The target is the single-stranded DNA-binding protein of Bacillus phage PZA: MENTNIVKATFDTETLEGQIKIFNAQTGGGQSFKNLPDGTIIEATAIAQYKQVSDTYGDAKEETVTTIFAADGSLYSAISKTVAEAASDLIDLVTRHKLETFKVKVVQGTSSKGNVFFSLQLSL

The starting antibody Fv is: VH: QVQLQESGAGLVKPSETLSLTCGVAGGSISGYYWSWIRQPPGKGLEWIGEIDQSGSTNYNPSLKSRVTISVDTSKSQFSLKLSSVTAADTAVYYCARKPLNPYKLYAFGYWGQGTLVTVSS VL: DIQMTQSPSILSASVGDRVTITCRASQSIHDDLAWYQQKPGKAPTLVIYDADHLLSGVPSRFSGTESGTEFTLTISSLQPDDFATYYCQQYFSVLPTFGQGTKLEIK

Predicted structure:
């Protein structure tokens, strides 16, 4: 029995294929997209959000991980609130319109308080 | 609750090798970077390097040619060797822990109490 | 290397004062910044991580903010226990670097 808490995904997480996608993302099969240049385009086939428990400075902390599954087999992940919020909206949009492939743009932005953050956009 | 404790000789002669051990109690070696950080008296902090449970290391480029960090998982210990020391290497030496994660880098949540090492003739 | 520049080097203040310590990064580090408190003869202790998250057990009078590459530590009403040296540290790159420190002294 898996101890994974899947929040959202653009694919059926109850199939073997969906379970394998989540397993590969959780075992460090990818790279952080926070290190990608502003404006980077990822040709994606899926996005998933799942919860992971990590030891954060002596306390167990539940983190939301966002993983983008690229068409070339690459995985890009982040543990970031702004990415998680954007990804939740993107998953809903992709799922509603049944997109099999889509372009995800990595965006570096500035908040209304002047703070630098990363977010995601859908690109056509 | 994890605890870190430095040990080793507090006095080292110039040109010799500084050798310290950090004992780890109350937690797993696996899943973390184990770091050495030093502080010359009255001055700031300098990261020396780190090691994980597999023995993989990262060193400060300014010290890399003189630094060896090793781990003994069976004893829950990791160590520092700094070769060819001079008076500039006189400092309080701390061991510290940060989480190991392929998607994120972390701050140092746990520190040893530190040990002064003096380099003097 | 990412340089971290702290100001001021020394800050004199009284119990009850609001104090602010500043740290500037030489490049964007997003929110990958920590603040440490160090008392004489003791190891540093983590106070704030991810620029503005208080470590569990840290008093709520401590806060952190960021704007671009400038980060601040604020103590809203200084207590006797808060007189210490404070360091910022970036963990955006695999080579962690620290600010040179701010000594907070009783006036």
């Amino acid at each position: 029995m898996e101890n994974t808490n899947i929040v959202k995904a653009t694919f059926d997480t109850e199939t073997l294929e969906g379970q394998i996608k989540i397993f590969n993302a959780q075992t460090g099969g990818g790279q952080s997209f926070k290190n990608l240049p502003d404006g980077t385009i990822i040709e994606a086939t899926a996005i998933a959000q799942y919860k992971q428990v990590s030891d954060t400075y002596g306390d167990a902390k539940e983190e939301t991980v966002t993983t983008i599954f690229a068409a070339d087999g690459s995985l890009y992940s982040a543990i970031s609130k702004t990415v998680a919020e954007a990804a939740s909206d993107l998953i809903d949009l992709v799922t509603r319109h049944k997109l099999e492939t889509f372009k995800v743009k990595v965006v570096q932005g500035t908040s209304s308080k002047g703070n630098v953050f990363f977010s995601l956009q859908l690109s056509l | 609750q994890v605890q870190l404790q430095e040990s080793g000789a507090g006095l080292v002669k110039p040109s010799e090798t500084l050798s310290l051990t950090c004992g780890v109690a109350g937690g797993s070696i696996s899943g973390y970077y184990w770091s050495w950080i030093r502080q010359p008296p009255g001055k700031g902090l300098e990261w020396i390097g780190e090691i994980d449970q597999s023995g993989s290391t990262n060193y400060n480029p300014s010290l890399k040619s003189r630094v060896t960090i090793s781990v003994d998982t069976s004893k829950s210990q990791f160590s520092l060797k700094l070769s060819s020391v001079t008076a500039a290497d006189t400092a309080v030496y701390y061991c510290a822990r940060k989480p190991l994660n392929p998607y994120k880098l972390y701050a140092f949540g746990y520190w040893g109490q530190g040990t002064l090492v003096t380099v003097s003739s | 290397d990412i340089q971290m520049t702290q100001s001021p080097s020394i800050l004199s203040a009284s119990v009850g004062d609001r104090v602010t310590i500043t740290c500037r990064a030489s490049q964007s580090i997003h929110d990958d910044l920590a603040w440490y408190q160090q008392k004489p003869g003791k190891a540093p202790t983590l106070v704030i991580y991810d620029a503005d998250h208080l470590l569990s057990g840290v008093p709520s009078r401590f806060s952190g903010t960021e704007s671009g590459t400038e980060f601040t530590l604020t103590i809203s009403s200084l207590q006797p226990d808060d007189f210490a040296t404070y360091y910022c540290q970036q963990y955006f790159s695999v080579l962690p670097t620290f600010g040179q420190g701010t000594k907070l002294e009783i006036k």

Every structure and outcome here is a computed prediction, untested by experiment.

With budget only for better binders, does H:A107P with L:V94I qualify? (H: and L: mark the sequentially numbered heavy and light chains; target residues have no prefix.) The starting Fv has no reliable placement, so neither original residue has contacts to report.

It qualifies: predicted binding goes up, and this candidate becomes the incumbent, the design that subsequent substitutions build on. In CDR-H3, H:P107 rests against Y57 and hydrogen-bonds to it through its backbone. L:I94 in CDR-L3 makes no lasting contact, so the proline is the likelier contributor, though neither is tested alone.

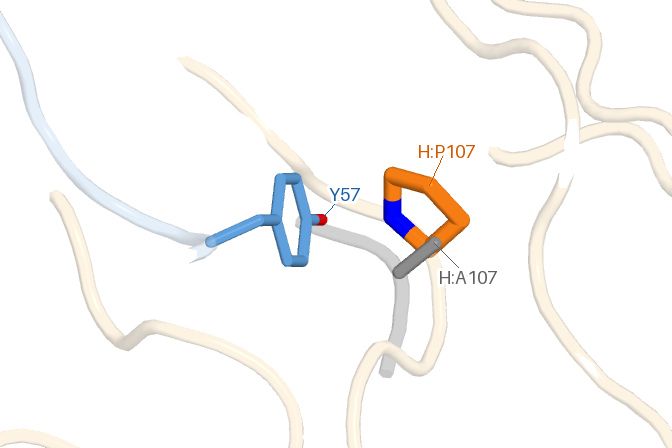
H:A107P beside Y57, with the old side chain gray, the new one orange and target residues blue. Throughout, dashed lines are the polar contacts of just the one model drawn; the text follows the consensus of the predictions, so the two can differ.

Before H:R97N with H:K104Q goes on the order sheet, does it hurt binding? In CDR-H3, H:R97 grazes T56, while H:K104 salt-bridges E63, touches I79 and lies near the like-charged K61.

Yes, predicted binding suffers, and the incumbent stays. The candidate cannot be placed with confidence. Losing the charge that pairs with E63 may matter, as may losing an arginine at the loop's base.

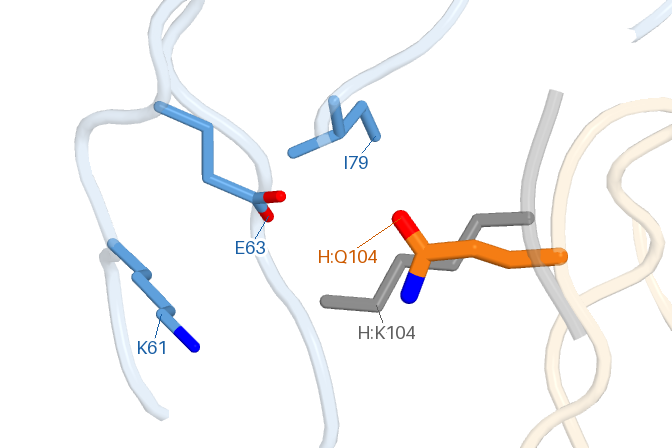
H:K104Q with K61, E63 and I79.

What is the verdict on L:H30D? This CDR-L1 histidine lies against V116, F117 and F118 and hydrogen-bonds to the F118 backbone.

Favourable: modelled binding improves, and the substitution is kept. The aspartate takes different partners, hydrogen-bonding to S80 and T82, while framework L:E66 gains a salt bridge to K81. These polar contacts apparently outweigh the losses, which include the bridge from L:D32 to K34.

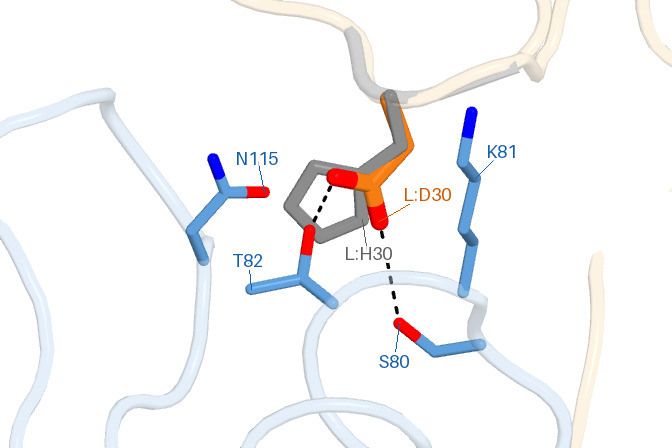
L:H30D with S80, K81, T82 and N115, the old binder laid onto the new pose.

Would L:D30Y with L:H53N bind any differently from the incumbent? L:D30 bonds to S80 and T82, and L:H53 in CDR-L2 hydrogen-bonds to D59 and leans on K61.

Yes, far more weakly in the prediction, so both are dropped. No dependable pose emerges. Tyrosine may be too bulky for the aspartate's polar niche, but the asparagine could share the blame.

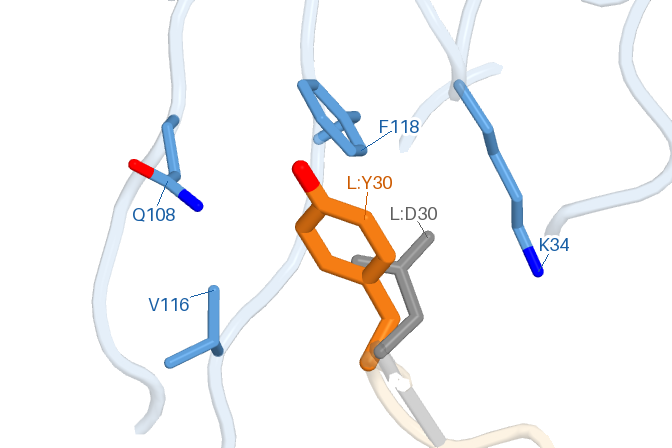
L:D30Y with K34, Q108, V116 and F118, the old binder laid onto the new pose.

How would H:K104H with L:H53E change the interaction? Here H:K104 lies against E63 and I79, and L:H53 contacts D59 and K61.

It is predicted to weaken it greatly, and the incumbent stands. The pose is too uncertain to read, but both substitutions make the binder more negative near the acidic D59 and E63, a plausible cost.

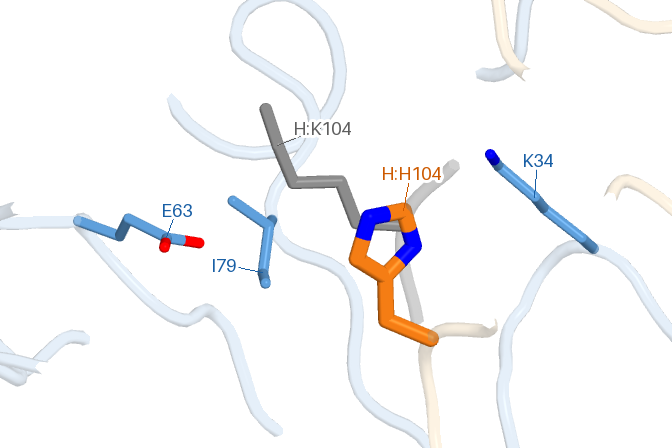
H:K104H with K34, E63 and I79.

If only improvements are worth paying for, does H:P102K with H:K104R make the cut? H:P102 in CDR-H3 just brushes S32, and H:K104 touches E63 and I79.

It does: computed binding rises, and both are carried forward. H:K102 hydrogen-bonds to the G30 backbone and, through its own backbone, to S32. H:R104 salt-bridges E63 and still meets I79, despite K61 nearby. Either could help, since replacing proline frees a backbone NH and arginine suits a carboxylate partner.

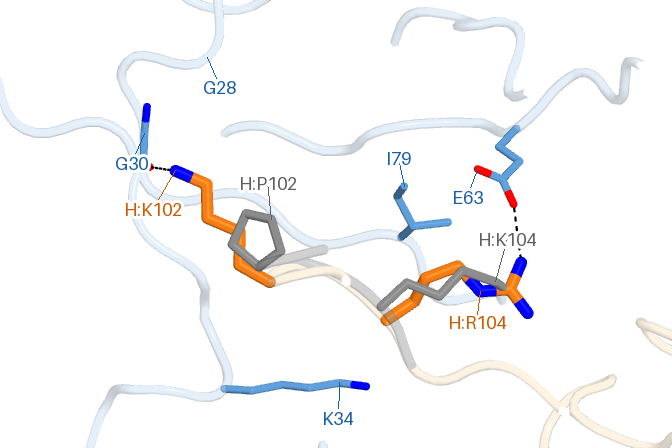
H:P102K and H:K104R with G28, G30, K34, E63 and I79.

Would ordering H:P107V mean giving up any binding? The proline holds Y57 through close contact and a backbone hydrogen bond.

No, it is essentially neutral in the model, and the incumbent keeps its proline. Valine reproduces both contacts, suggesting that a compact nonpolar side chain suffices without the proline ring.

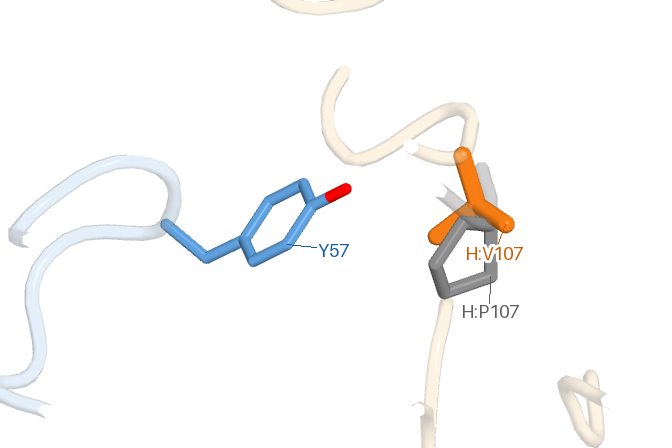
H:P107V beside Y57.

What is the verdict on L:H53Y? In the incumbent, this histidine simply rests against K61.

Mildly favourable: predicted binding improves slightly, and the tyrosine is adopted. It lies across D59 and K61 and hydrogen-bonds to the A60 backbone, while L:Q27 picks up N115. The larger ring and its hydroxyl probably reach more of this stretch of the target.

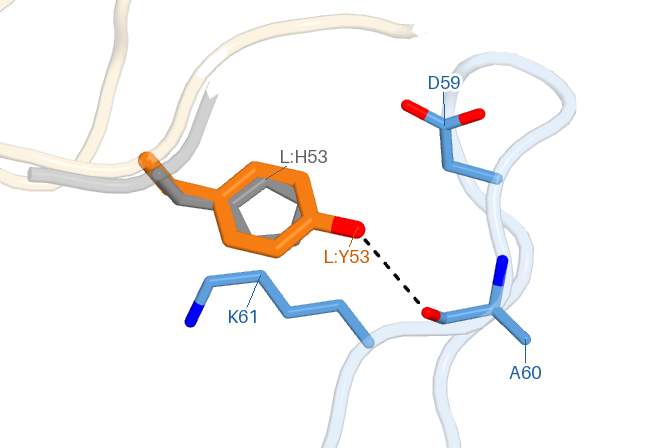
L:H53Y with D59, A60 and K61.

Would H:P107H with L:D30S hold the target any differently from the incumbent? The proline sits against Y57, and the aspartate bonds to S80 and T82.

Yes, it is expected to bind more weakly, and neither is kept. H:H107 still touches and hydrogen-bonds to Y57, and L:S30 bonds to S80 and the T82 backbone. However, H:P99 loses T56 and Y57, so the larger histidine may displace its neighbours. The lost charge in CDR-L1 could also count.

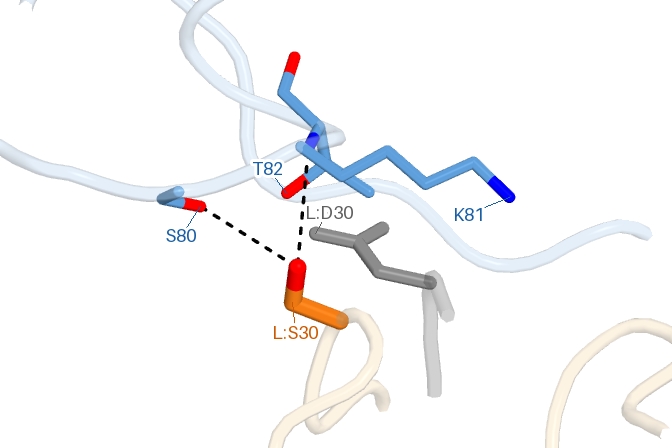
L:D30S with S80, K81 and T82.

How would L:D50E with L:Y53D alter the interaction? In CDR-L2, L:D50 salt-bridges K61 near the like-charged E63, and L:Y53 spans D59 to K61.

It would weaken it sharply, by prediction, so the incumbent remains. L:E50 touches K61 without the salt bridge, which passes to L:D53. Merely moving that bridge seems poor compensation for the tyrosine's contacts, and CDR-H3 also loses some hold on T56 and Y57.

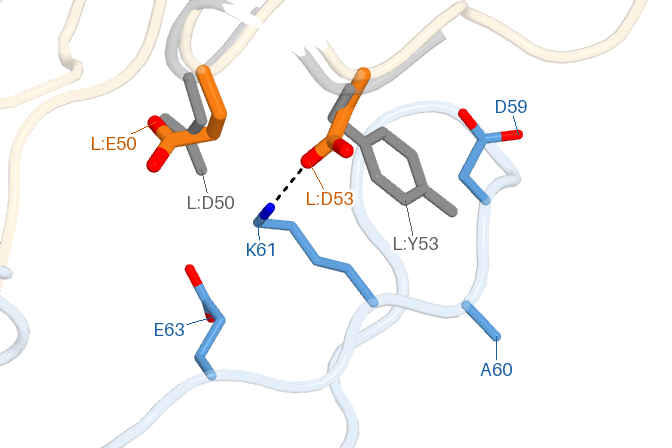
L:D50E and L:Y53D with D59, A60, K61 and E63.

On a budget reserved for gains, does H:P99E with L:D30H qualify? H:P99 in CDR-H3 presses on T56 and Y57, and L:D30 bonds to S80 and T82.

It does not: modelled binding goes down, and the candidate is set aside. H:E99 keeps the proline's partners, while the restored histidine regains the F118 backbone but lacks the bonds to S80 and T82. That fits the earlier preference for aspartate, although the glutamate may carry its own cost.

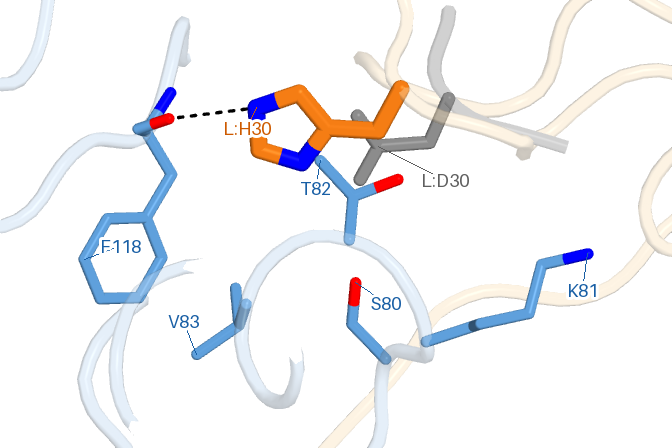
L:D30H with S80, K81, T82, V83 and F118.

Before H:P99Y with H:Y103N is ordered, does it harm binding? H:P99 meets T56 and Y57. H:Y103, also in CDR-H3, nestles among Q31, S32, S77, A78 and I79, hydrogen-bonding to the backbones of G30 and I79.

Yes, predicted binding suffers badly, and both are discarded. H:Y99 bonds to the D55 and T56 backbones but leaves Y57. H:N103 stays with S77 to I79 yet loses G30 to S32, probably because it is too short to span both segments.

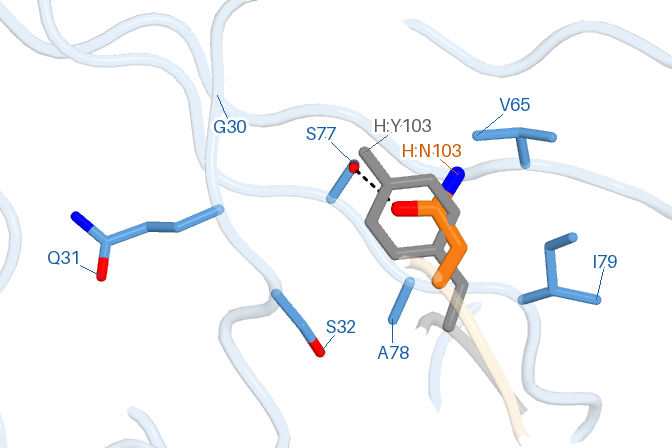
H:Y103N with G30, Q31, S32, V65, S77, A78 and I79.

What is the verdict on H:R104K with H:Y106L? The arginine pairs with E63 and touches I79, while H:Y106, in the same loop, lies against T56 and Y57 and hydrogen-bonds to E63.

Unfavourable, with weaker computed binding, so the incumbent holds. Lysine preserves the arginine's contacts, whereas leucine scarcely reaches T56 and Y57 and has no hydroxyl for E63. This points toward the tyrosine's loss without isolating it.

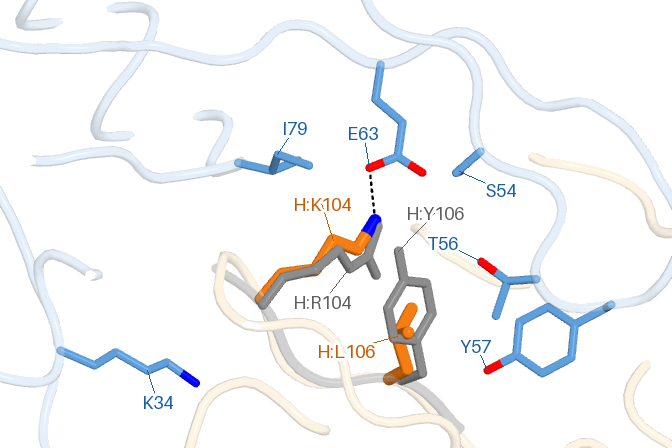
H:R104K and H:Y106L with K34, S54, T56, Y57, E63 and I79.

Would H:Y103W with H:R104N bind differently from the incumbent? The tyrosine links the segments around S32 and A78, and the arginine salt-bridges E63.

Yes, much more weakly in the model, and neither is retained. Tryptophan still makes broad contact, now including G29 and V65. H:N104 hydrogen-bonds to K34, but the E63 bridge is gone. The missing charge is a likely cause, though the larger ring may also shift the loop.

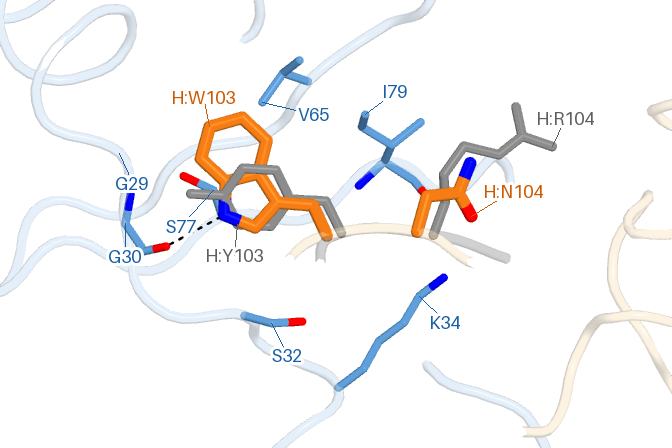
H:Y103W and H:R104N with G29, G30, S32, K34, V65, S77 and I79.

How would H:Y103T alone change the interaction? The tyrosine touches Q31, S32 and S77 to I79, and bonds to the G30 and I79 backbones.

It is predicted to weaken it, so the tyrosine stays. Threonine still meets S77 to I79 and gains a backbone bond to S32, but loses Q31 and the bonds to G30 and I79. The site appears to reward tyrosine's reach.

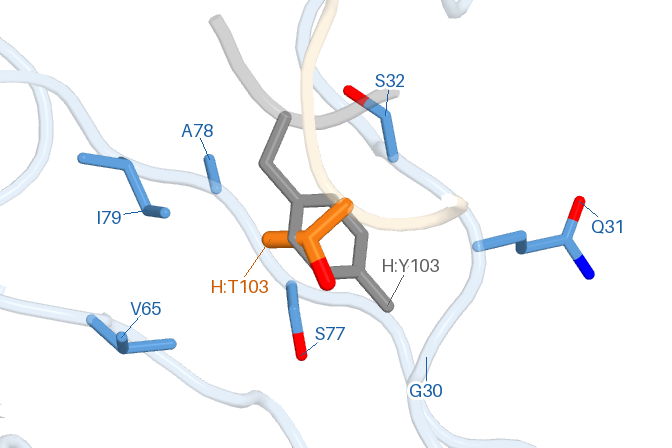
H:Y103T with G30, Q31, S32, V65, S77, A78 and I79.

The best design overall carries H:P102K, H:K104R, H:A107P, L:H30D, L:H53Y and L:V94I. It is predicted to bind far better than the start, with moderate confidence in the modelled interface.

Its sequence is: VH: QVQLQESGAGLVKPSETLSLTCGVAGGSISGYYWSWIRQPPGKGLEWIGEIDQSGSTNYNPSLKSRVTISVDTSKSQFSLKLSSVTAADTAVYYCARKPLNKYRLYPFGYWGQGTLVTVSS VL: DIQMTQSPSILSASVGDRVTITCRASQSIDDDLAWYQQKPGKAPTLVIYDADYLLSGVPSRFSGTESGTEFTLTISSLQPDDFATYYCQQYFSILPTFGQGTKLEIK

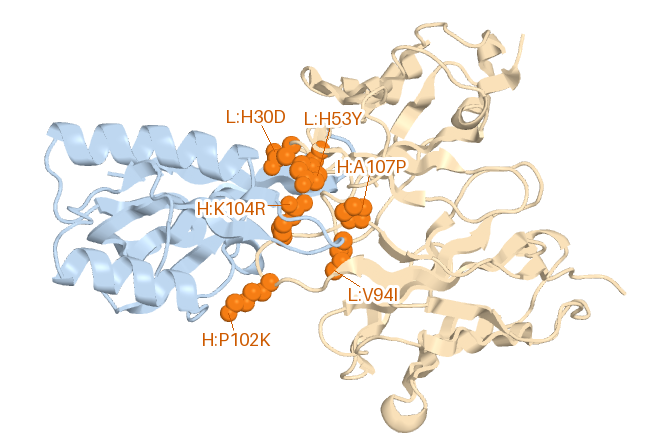
The final complex, with the target pale blue, the binder pale orange and side chains that differ from the start as orange spheres.

Against this target, the predictions favour a CDR-H3 that grips several segments at once. Tyrosine at H:103 joins G30 to S32 with S77 to I79, beside the hydrogen bonds of H:K102. A positive residue at H:104, arginine in the best design, pairs with E63. H:P99 and H:Y106 cover T56 and Y57, and a compact proline or valine at H:107 also meets Y57.

In the light chain, they favour aspartate at L:30 for S80 and T82 and, slightly, tyrosine at L:53 for D59 to K61. The acidic L:D50 and L:E66 pair with K61 and K81, respectively.

They disfavour shrinking H:Y103. Less certainly, because these substitutions come in pairs, they argue against removing the charge at H:104, replacing H:P99 or H:Y106, putting a bulky residue at H:107 or L:30, and placing an acid at L:53.